# Mutating a minibinder against HmoA

The target was the heme-degrading monooxygenase HmoA from Pseudomonadota.

Target sequence: MYAVIFRAEIAQLDDEYNQMAARMRDLALQEYGCLEFTAVTEGNHEIAISYWRSKEQIRAWKENAGHRLAQQKGRARWYTSYRVQVVEVVREYSA

Starting binder: GPPKVYTQTLKEDGSQTLSQSDGGPLDLKEAIKALKQGMGGQMLVLLQLLDDEEEDDDEDDEEFREMLRQMAAMFNRMYDFLEELEEEINQ

Predicted complex (target, then binder):
């Protein structure tokens, strides 16, 4: 099992943010390959964690995300910082 | 005091949960406000990644784009859930 961890600090949100949220709804897919998605917010700090079963999905993500994230310079005004990590879940315990 | 931590989880079976860090009664208005703000920012990053004009015919790139679309769909479902709760509170 694999996880994608997104972390960010919000600087500013504007009207473009609201327009993009509407666009995301238009692009939404009905099928899910993701096992679970969790969003956590503390003030302006955000964490999102998605869980995936397949290494192939994560490999494709790793190879493409680094290049594309470097190109997001024009959108940096919404975040002061962000970080994305791809991890393998070695052990899981639950109650 | 320090800002509370709000958590929203969407599971594969479609169920969703909300919680806050202090273990007290969930402040729905503040939780909804904070989660909607944070989730919108992540959706904008996903839109940037999907709108990259440098895409090619690589099979890995198509699988990556499909993964991003599925993440966007889950964000939309979580966002819609928060909007429905907000409407119920305001009635």
């Amino acid at each position: 099992m694999y996880a994608v961890i997104f972390r960010a600090e919000i600087a500013q949100l504007d009207d473009e943010y609201n327009q993009m949220a509407a666009r995301m709804r238009d692009l939404a897919l009905q099928e899910y390959g993701c096992l679970e998605f969790t969003a956590v917010t503390e003030g302006n700090h955000e964490i999102a964690i998605s869980y995936w079963r397949s290494k192939e999905q994560i490999r494709a993500w790793k190879e493409n995300a680094g290049h594309r994230l470097a190109q997001q310079k024009g959108r940096a005004r919404w975040y002061t910082s962000y970080r994305v990590q791809v991890v393998e879940v070695v052990r899981e315990y639950s109650a | 005091g320090p800002p509370k931590v709000y958590t929203q989880t969407l599971k594969e079976d479609g169920s969703q949960t909300l919680s806050q860090s202090d273990g007290g009664p969930l402040d729905l208005k503040e939780a909804i406000k904070a989660l909607k703000q944070g989730m919108g920012g992540q959706m904008l990053v996903l839109l940037q990644l999907l709108d990259d004009e440098e895409e090619d015919d690589d099979e890995d790139d198509e699988e990556f784009r499909e993964m991003l679309r599925q993440m966007a769909a889950m964000f939309n479902r979580m966002y819609d859930f928060l909007e429905e709760l907000e409407e119920e509170i305001n009635q």

All structures and outcomes here were computed, and none was measured experimentally.

## Mutant 1

Changing binder valine 5 to threonine, leucine 10 to proline and glycine 40 to glutamate made binding less likely by the model, so the starting design remained the running best. The mutant could not be placed reliably. Leu10, in the binder's first strand, had shared a backbone hydrogen bond with target Phe37. Proline lacks an amide hydrogen and may have disrupted that pairing.

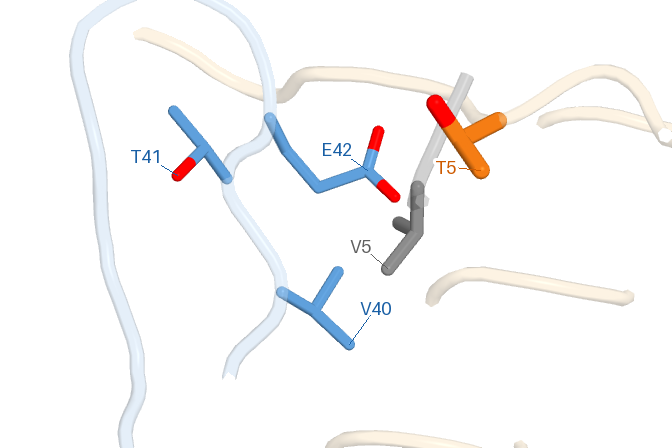
Valine 5 to threonine near target Val40, Thr41 and Glu42, with the old side chain gray, the new one orange and target residues blue. Here and below, any dashes link polar atoms that lie close in one sampled model; only those that persist from model to model count as bonds in the text.

## Mutant 2

With glutamine 48 to tyrosine, phenylalanine 64 to tryptophan and phenylalanine 75 to arginine, the binder was predicted less likely to bind and was dropped. Its position was uncertain. In its second helix, Phe64 had rested against target Trp61 and Arg68, and Phe75 against target Phe37. Extra bulk at the first site or charge at the second may have fitted poorly.

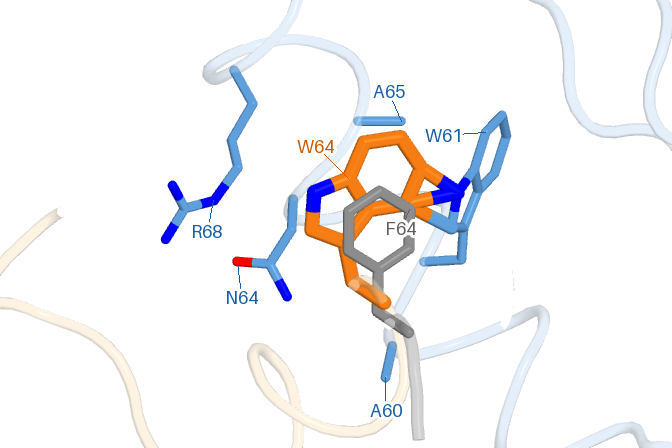
Phenylalanine 64 to tryptophan beside target Trp61, Asn64 and Arg68.

## Mutant 3

Binder mutations tyrosine 6 to asparagine, leucine 44 to phenylalanine and leucine 49 to methionine lowered the modelled likelihood of binding and were discarded. In the binder's first helix, Leu44 had touched target Met20 and Trp78, and Leu49 target Arg68 and Leu69. No dependable complex emerged, leaving the cause unclear.

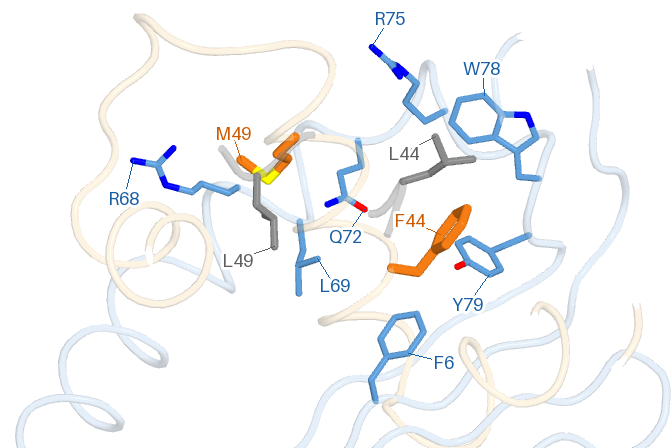
Leucine 44 to phenylalanine and leucine 49 to methionine, overlaid on the earlier pose near target Arg68, Leu69 and Trp78.

## Mutant 4

Leucine 26 to isoleucine, glycine 40 to alanine and valine 45 to phenylalanine made the binder more likely to bind by the model, and this became the running best. In its first helix, Ala40 lay against target Tyr17, which glycine had only grazed. Binder Phe45 kept valine's contacts with target Phe6 and Tyr79 and also reached Leu69 and Tyr82. Fuller packing against these largely aromatic surfaces probably helped, though neither mutation was tested alone. Binder Ile26 made no lasting target contact.

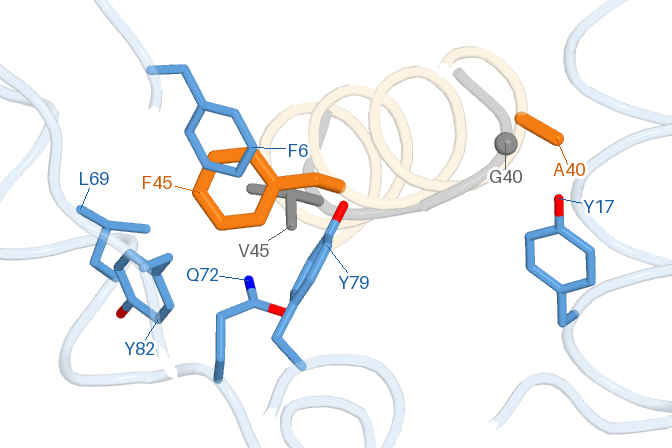
Valine 45 to phenylalanine and glycine 40 to alanine among target Phe6, Tyr17, Leu69, Tyr79 and Tyr82.

## Mutant 5

The binder next took glycine 1 to serine, valine 5 to threonine, serine 15 to threonine and phenylalanine 75 to leucine. Predicted far more likely to bind, it became the running best. Threonine resembles valine but carries a hydroxyl, and binder loop residue Thr5 added a hydrogen bond to target Glu42 while preserving the packing. Binder Leu75 still met target Phe37, while positions 1 and 15 had no stable target contact. Binder Arg69 also gained a salt bridge with target Glu31, so the gain may have had several sources.

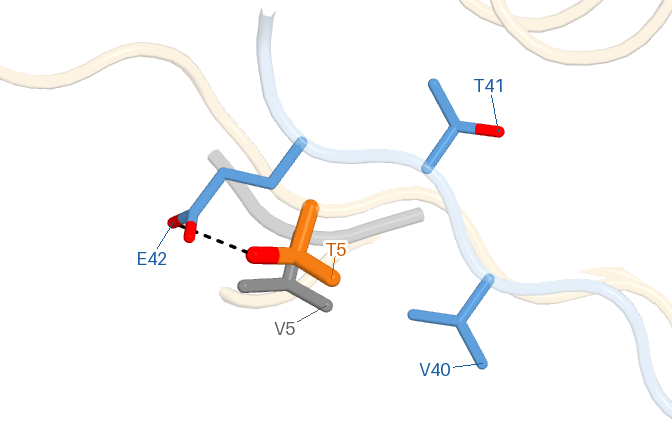
Valine 5 to threonine beside target Val40, Thr41 and Glu42.

## Mutant 6

Modelled binding became far less likely with binder glycine 38 to lysine, leucine 75 to tryptophan and methionine 78 to isoleucine, and none was kept. No trustworthy arrangement was found. Binder Gly38 had skimmed target Thr41 and Glu46, where lysine may have lacked room. Binder Leu75 and Met78 had both leaned on target Phe37, a fit that tryptophan or branched isoleucine could have disturbed.

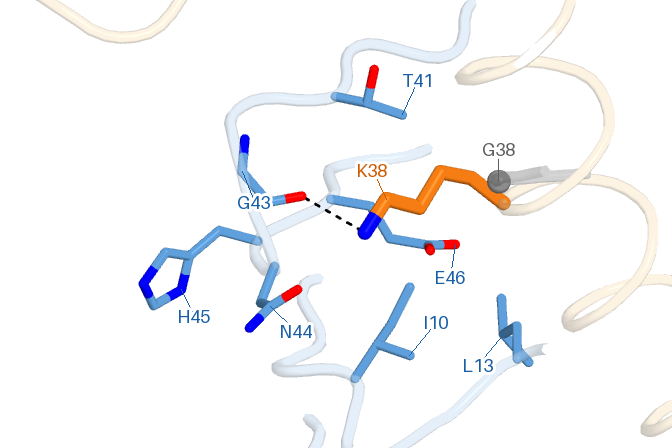
Glycine 38 to lysine near target Ile10, Leu13, Thr41 and Glu46.

## Mutant 7

Glutamine 8 to leucine, lysine 11 to glycine and aspartate 52 to glutamate left the binder far less likely to bind by the model, and the running best stood. The first strand slipped along the target: binder residue 8 paired with target Phe37 instead of Ala39, and binder Tyr6 with target Ala39 instead of Thr41. Binder Thr5 lost target Glu42. Replacing Lys11, which had lain against target Glu36, with flexible glycine may have loosened the strand's register.

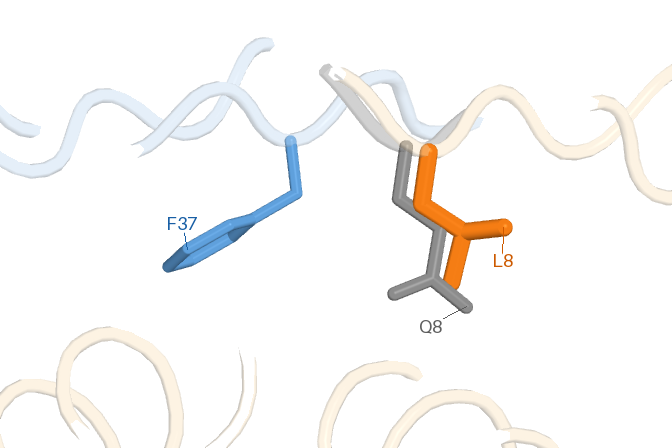
Glutamine 8 to leucine at target Phe37, with the old binder overlaid on the new pose.

## Mutant 8

A binder carrying lysine 4 to asparagine, threonine 5 to asparagine and aspartate 61 to glutamine was predicted much less likely to bind and was set aside. Its Asn5 touched target Glu42 without threonine's hydrogen bond. In its second helix, neutral Gln61 gave up aspartate's salt bridge with target Arg68. Both polar losses plausibly contributed.

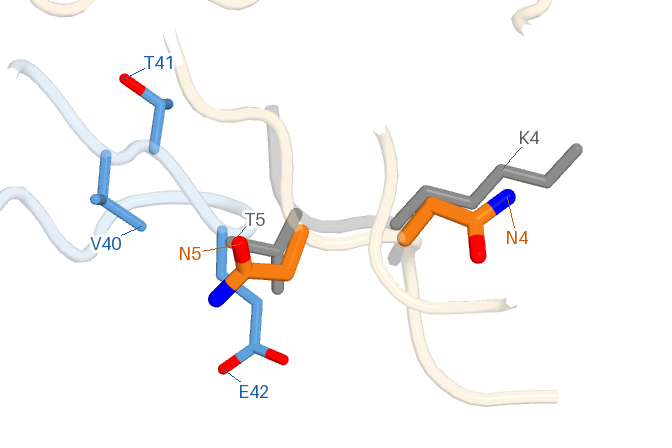
Threonine 5 to asparagine and lysine 4 to asparagine near target Thr41 and Glu42.

## Mutant 9

Binder leucine 44 to valine, phenylalanine 45 to leucine and methionine 67 to phenylalanine made predicted binding less likely and were not retained. Binder Val44 traded target Glu16 for Ala21, and binder Phe67 added contacts with target Val4 and Ile58. However, binder Leu45 no longer reached target Gln72 or Tyr79, a loss that may have outweighed the new packing.

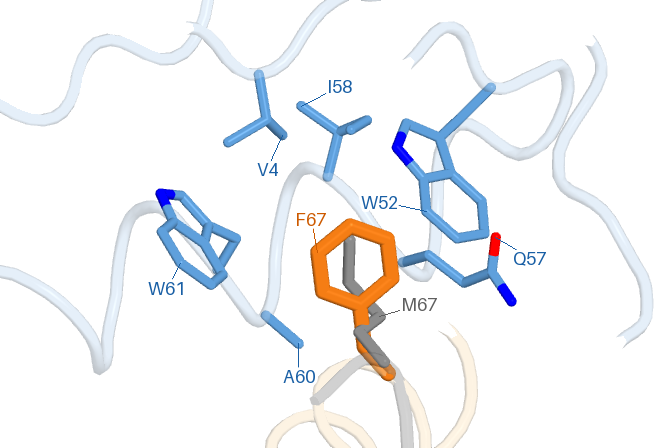
Methionine 67 to phenylalanine among target Val4, Trp52, Ile58 and Trp61.

## Mutant 10

After phenylalanine 45 to asparagine, glutamate 63 to asparagine and leucine 68 to glutamate, the binder was far less likely to bind by the model and was dropped. Its Asn45 hydrogen-bonded to target Gln72 but lost the ring's contacts with target Phe6, Leu69 and Tyr79. Binder Glu68 lost leucine's contact with target Trp61. Polar groups seemed poor substitutes on these hydrophobic surfaces.

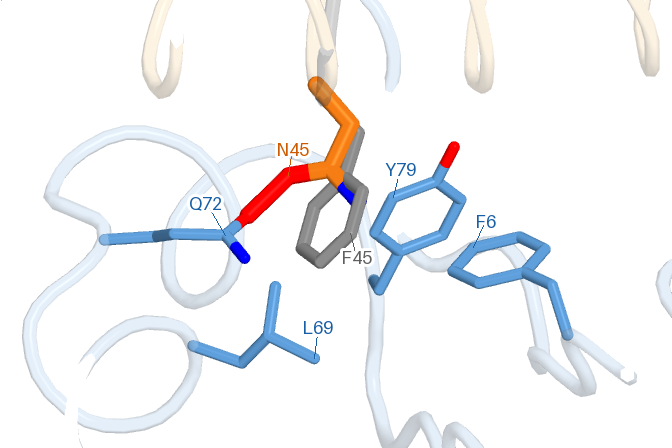
Phenylalanine 45 to asparagine among target Phe6, Leu69, Gln72 and Tyr79.

## Mutant 11

Binder glutamine 8 to asparagine, leucine 10 to tryptophan and aspartate 80 to glutamine sharply reduced the computed likelihood of binding, leaving the running best unchanged. Both strand positions kept their backbone hydrogen bonds, but binder Gln80 lost the salt bridge with target Arg25. That loss may have mattered, though the contacts did not clearly explain so large a drop.

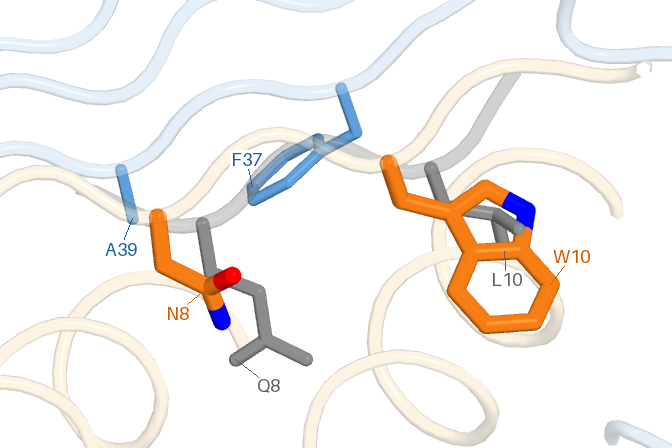
Leucine 10 to tryptophan and glutamine 8 to asparagine beside target Phe37 and Ala39.

## Mutant 12

This binder combined glycine 38 to asparagine, aspartate 61 to leucine, phenylalanine 64 to leucine and arginine 65 to glutamine. The model rated it far less likely to bind, and it was discarded. Its Asn38 gained hydrogen bonds to target Val40 and Thr41, and its Gln65 removed a positive charge near target Arg68. Yet binder Leu61 lost the salt bridge to that arginine, and binder Leu64 reached neither it nor target Ala65. These losses apparently dominated.

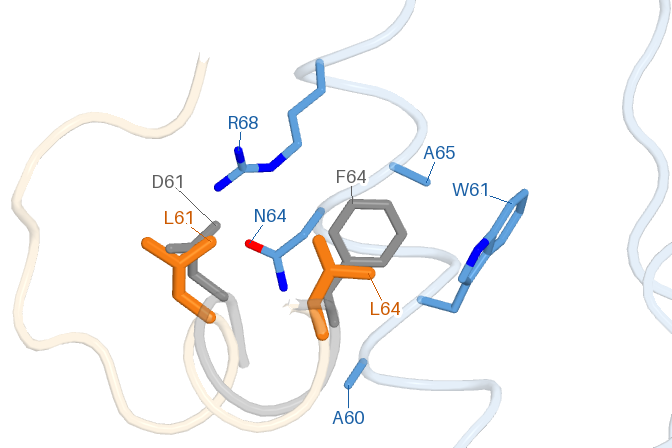
Phenylalanine 64 to leucine and aspartate 61 to leucine near target Trp61, Ala65 and Arg68.

## Mutant 13

Predicted binding was much less likely with binder glutamine 8 to arginine, methionine 39 to glutamine, leucine 44 to isoleucine and arginine 77 to methionine, so the running best stayed. Binder Leu44 had nestled among target Glu16, Tyr17, Met20 and Trp78. Isoleucine branches nearer the backbone and might have fitted less well, but the complex was too uncertain to tell.

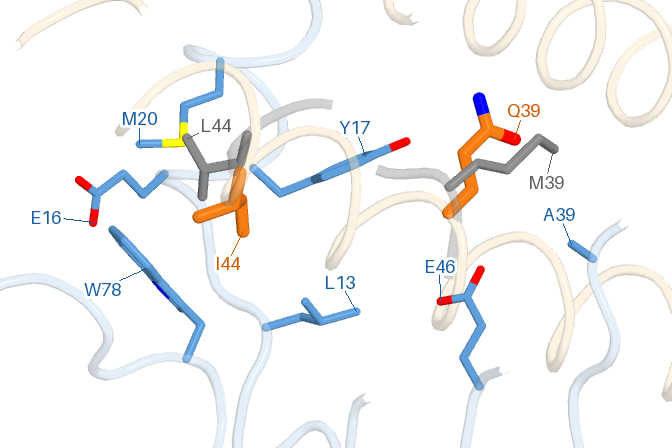
Leucine 44 to isoleucine and methionine 39 to glutamine near target Tyr17, Met20, Ala39 and Trp78.

## Mutant 14

Threonine 5 to valine, glutamine 8 to asparagine and alanine 40 to glycine made the binder less likely to bind by the model and were not kept. Its Asn8 preserved the backbone pairing with target Ala39. The two reversions removed the hydrogen bond to target Glu42 and the packing against target Tyr17, consistent with those small contacts being useful.

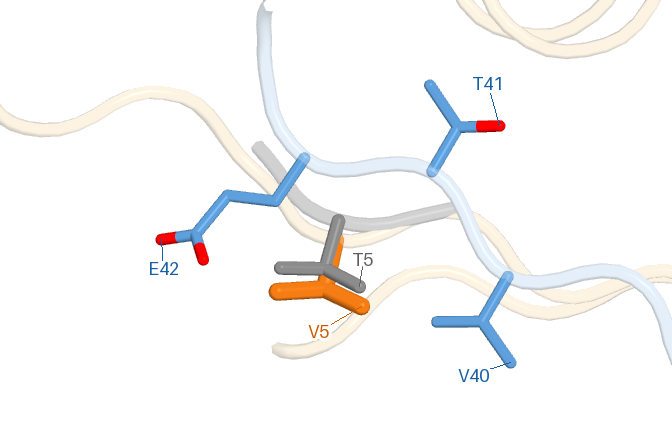
Threonine 5 to valine beside target Val40, Thr41 and Glu42.

## Mutant 15

With leucine 49 to methionine, glutamate 84 to arginine and isoleucine 89 to valine, the binder was predicted far more likely to bind and became the running best. Of these residues, only Met49 steadily touched the target, keeping the backbone hydrogen bond to target Arg68 and exchanging target Leu69 for Gln72. Elsewhere, binder Tyr6 and Leu35 gained packing against target Thr41, while binder Asp51 lost its salt bridge with target Arg23. Flexible methionine may have let the interface settle differently. It had also appeared in unsuccessful mutant 3, so any benefit seemed to depend on the accompanying residues.

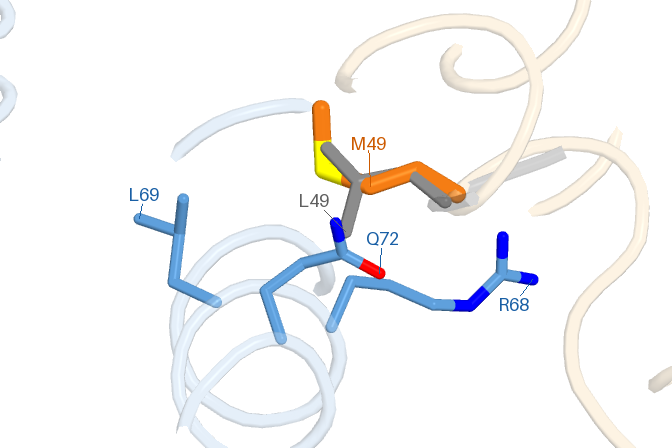
Leucine 49 to methionine near target Arg68, Leu69 and Gln72.

## Mutant 16

Binder leucine 10 to methionine, lysine 11 to glycine, glutamine 37 to serine and glutamine 48 to leucine made modelled binding far less likely and were dropped. No reliable placement emerged. In the binder's first helix, Gln48 had hydrogen-bonded to target Glu16 and Gln72, which a leucine side chain cannot do. Binder Gln37 had touched target Ile10 and Leu13, probably beyond serine's reach.

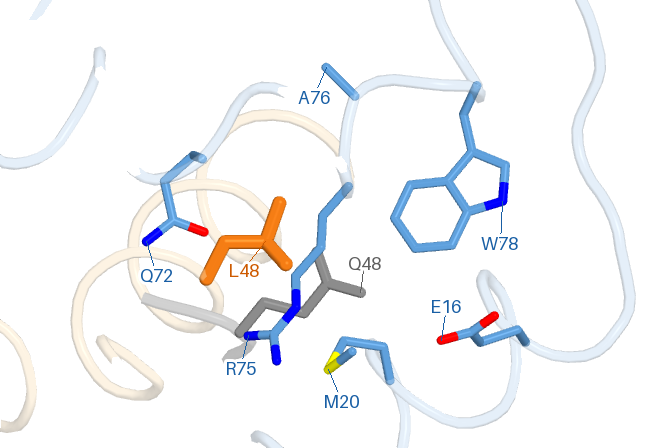
Glutamine 48 to leucine among target Glu16, Gln72, Arg75 and Trp78.

## Mutant 17

Leucine 44 to phenylalanine, phenylalanine 45 to proline, methionine 49 to leucine and tyrosine 79 to phenylalanine gave a binder much less likely to bind by the model, and the running best held. Of phenylalanine's broad contacts, binder Pro45 retained only target Tyr79, and proline may also have distorted the first helix. Binder Phe79 lost tyrosine's contact with target Met24.

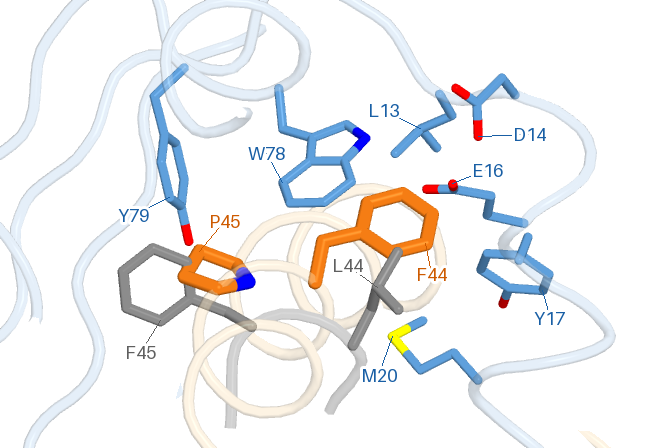
Phenylalanine 45 to proline and leucine 44 to phenylalanine near target Tyr17, Met20, Trp78 and Tyr79.

## Mutant 18

Binder leucine 47 to methionine, aspartate 52 to glutamate, asparagine 76 to glutamate and arginine 77 to glycine greatly lowered the predicted likelihood of binding and were discarded. In the binder's second helix, Asn76 had hydrogen-bonded to the backbone of target Leu27, Ala28 and Leu29. Glutamate lost those bonds, perhaps because its carboxylate cannot donate hydrogen bonds. Binder Gly77 only brushed target Tyr32, where arginine had packed.

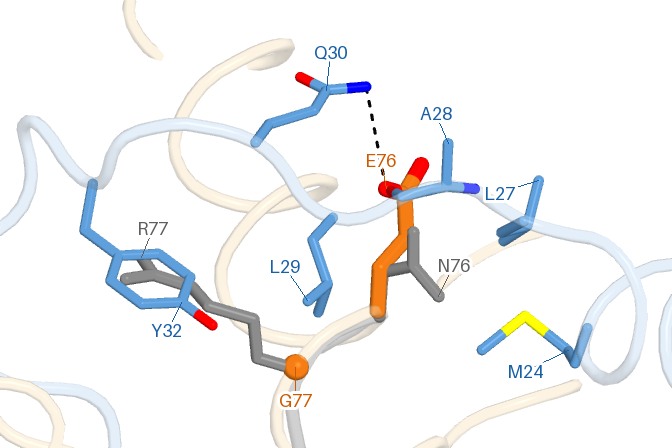
Asparagine 76 to glutamate and arginine 77 to glycine near target Leu27, Ala28, Leu29 and Tyr32.

## What the predictions favored

The overall best was mutant 15, which also carried the mutations of mutants 4 and 5. It had a confidently modelled interface and was predicted far more likely to bind than the start.

Final binder: SPPKTYTQTLKEDGTQTLSQSDGGPIDLKEAIKALKQGMAGQMLFLLQMLDDEEEDDDEDDEEFREMLRQMAAMLNRMYDFLERLEEEVNQ

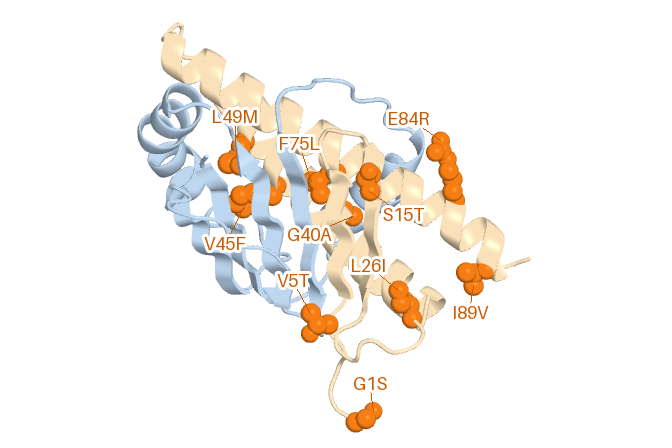
The final complex, with the target pale blue, the binder pale orange and side chains that differ from the start as orange spheres.

The predictions favored a binder strand whose residues 6, 8, 10 and 12 paired through the backbone with target Thr41, Ala39, Phe37 and Leu35, preceded by a hydroxyl-bearing Thr5 for target Glu42. In the binder's first helix, they favored small Ala40 against target Tyr17, hydrophobic Leu44 against target Met20 and Trp78, and aromatic Phe45 among target Phe6, Leu69 and Tyr79. Polar Gln48 and flexible Met49 of the binder both met target Gln72.

In the binder's second helix, the preferred pattern was acidic Asp61 and aromatic Phe64 around target Arg68, aliphatic Leu75 on target Phe37, and the Asn76 amide against the target's backbone at residues 27 to 29.

Mutants fared worse when they put proline or glycine into the pairing strand, shrank binder residue 45 or 64, enlarged binder Gly38, or removed these polar partners, even when they gained contacts elsewhere. Because the mutations always came in groups, each single-position preference remained an inference.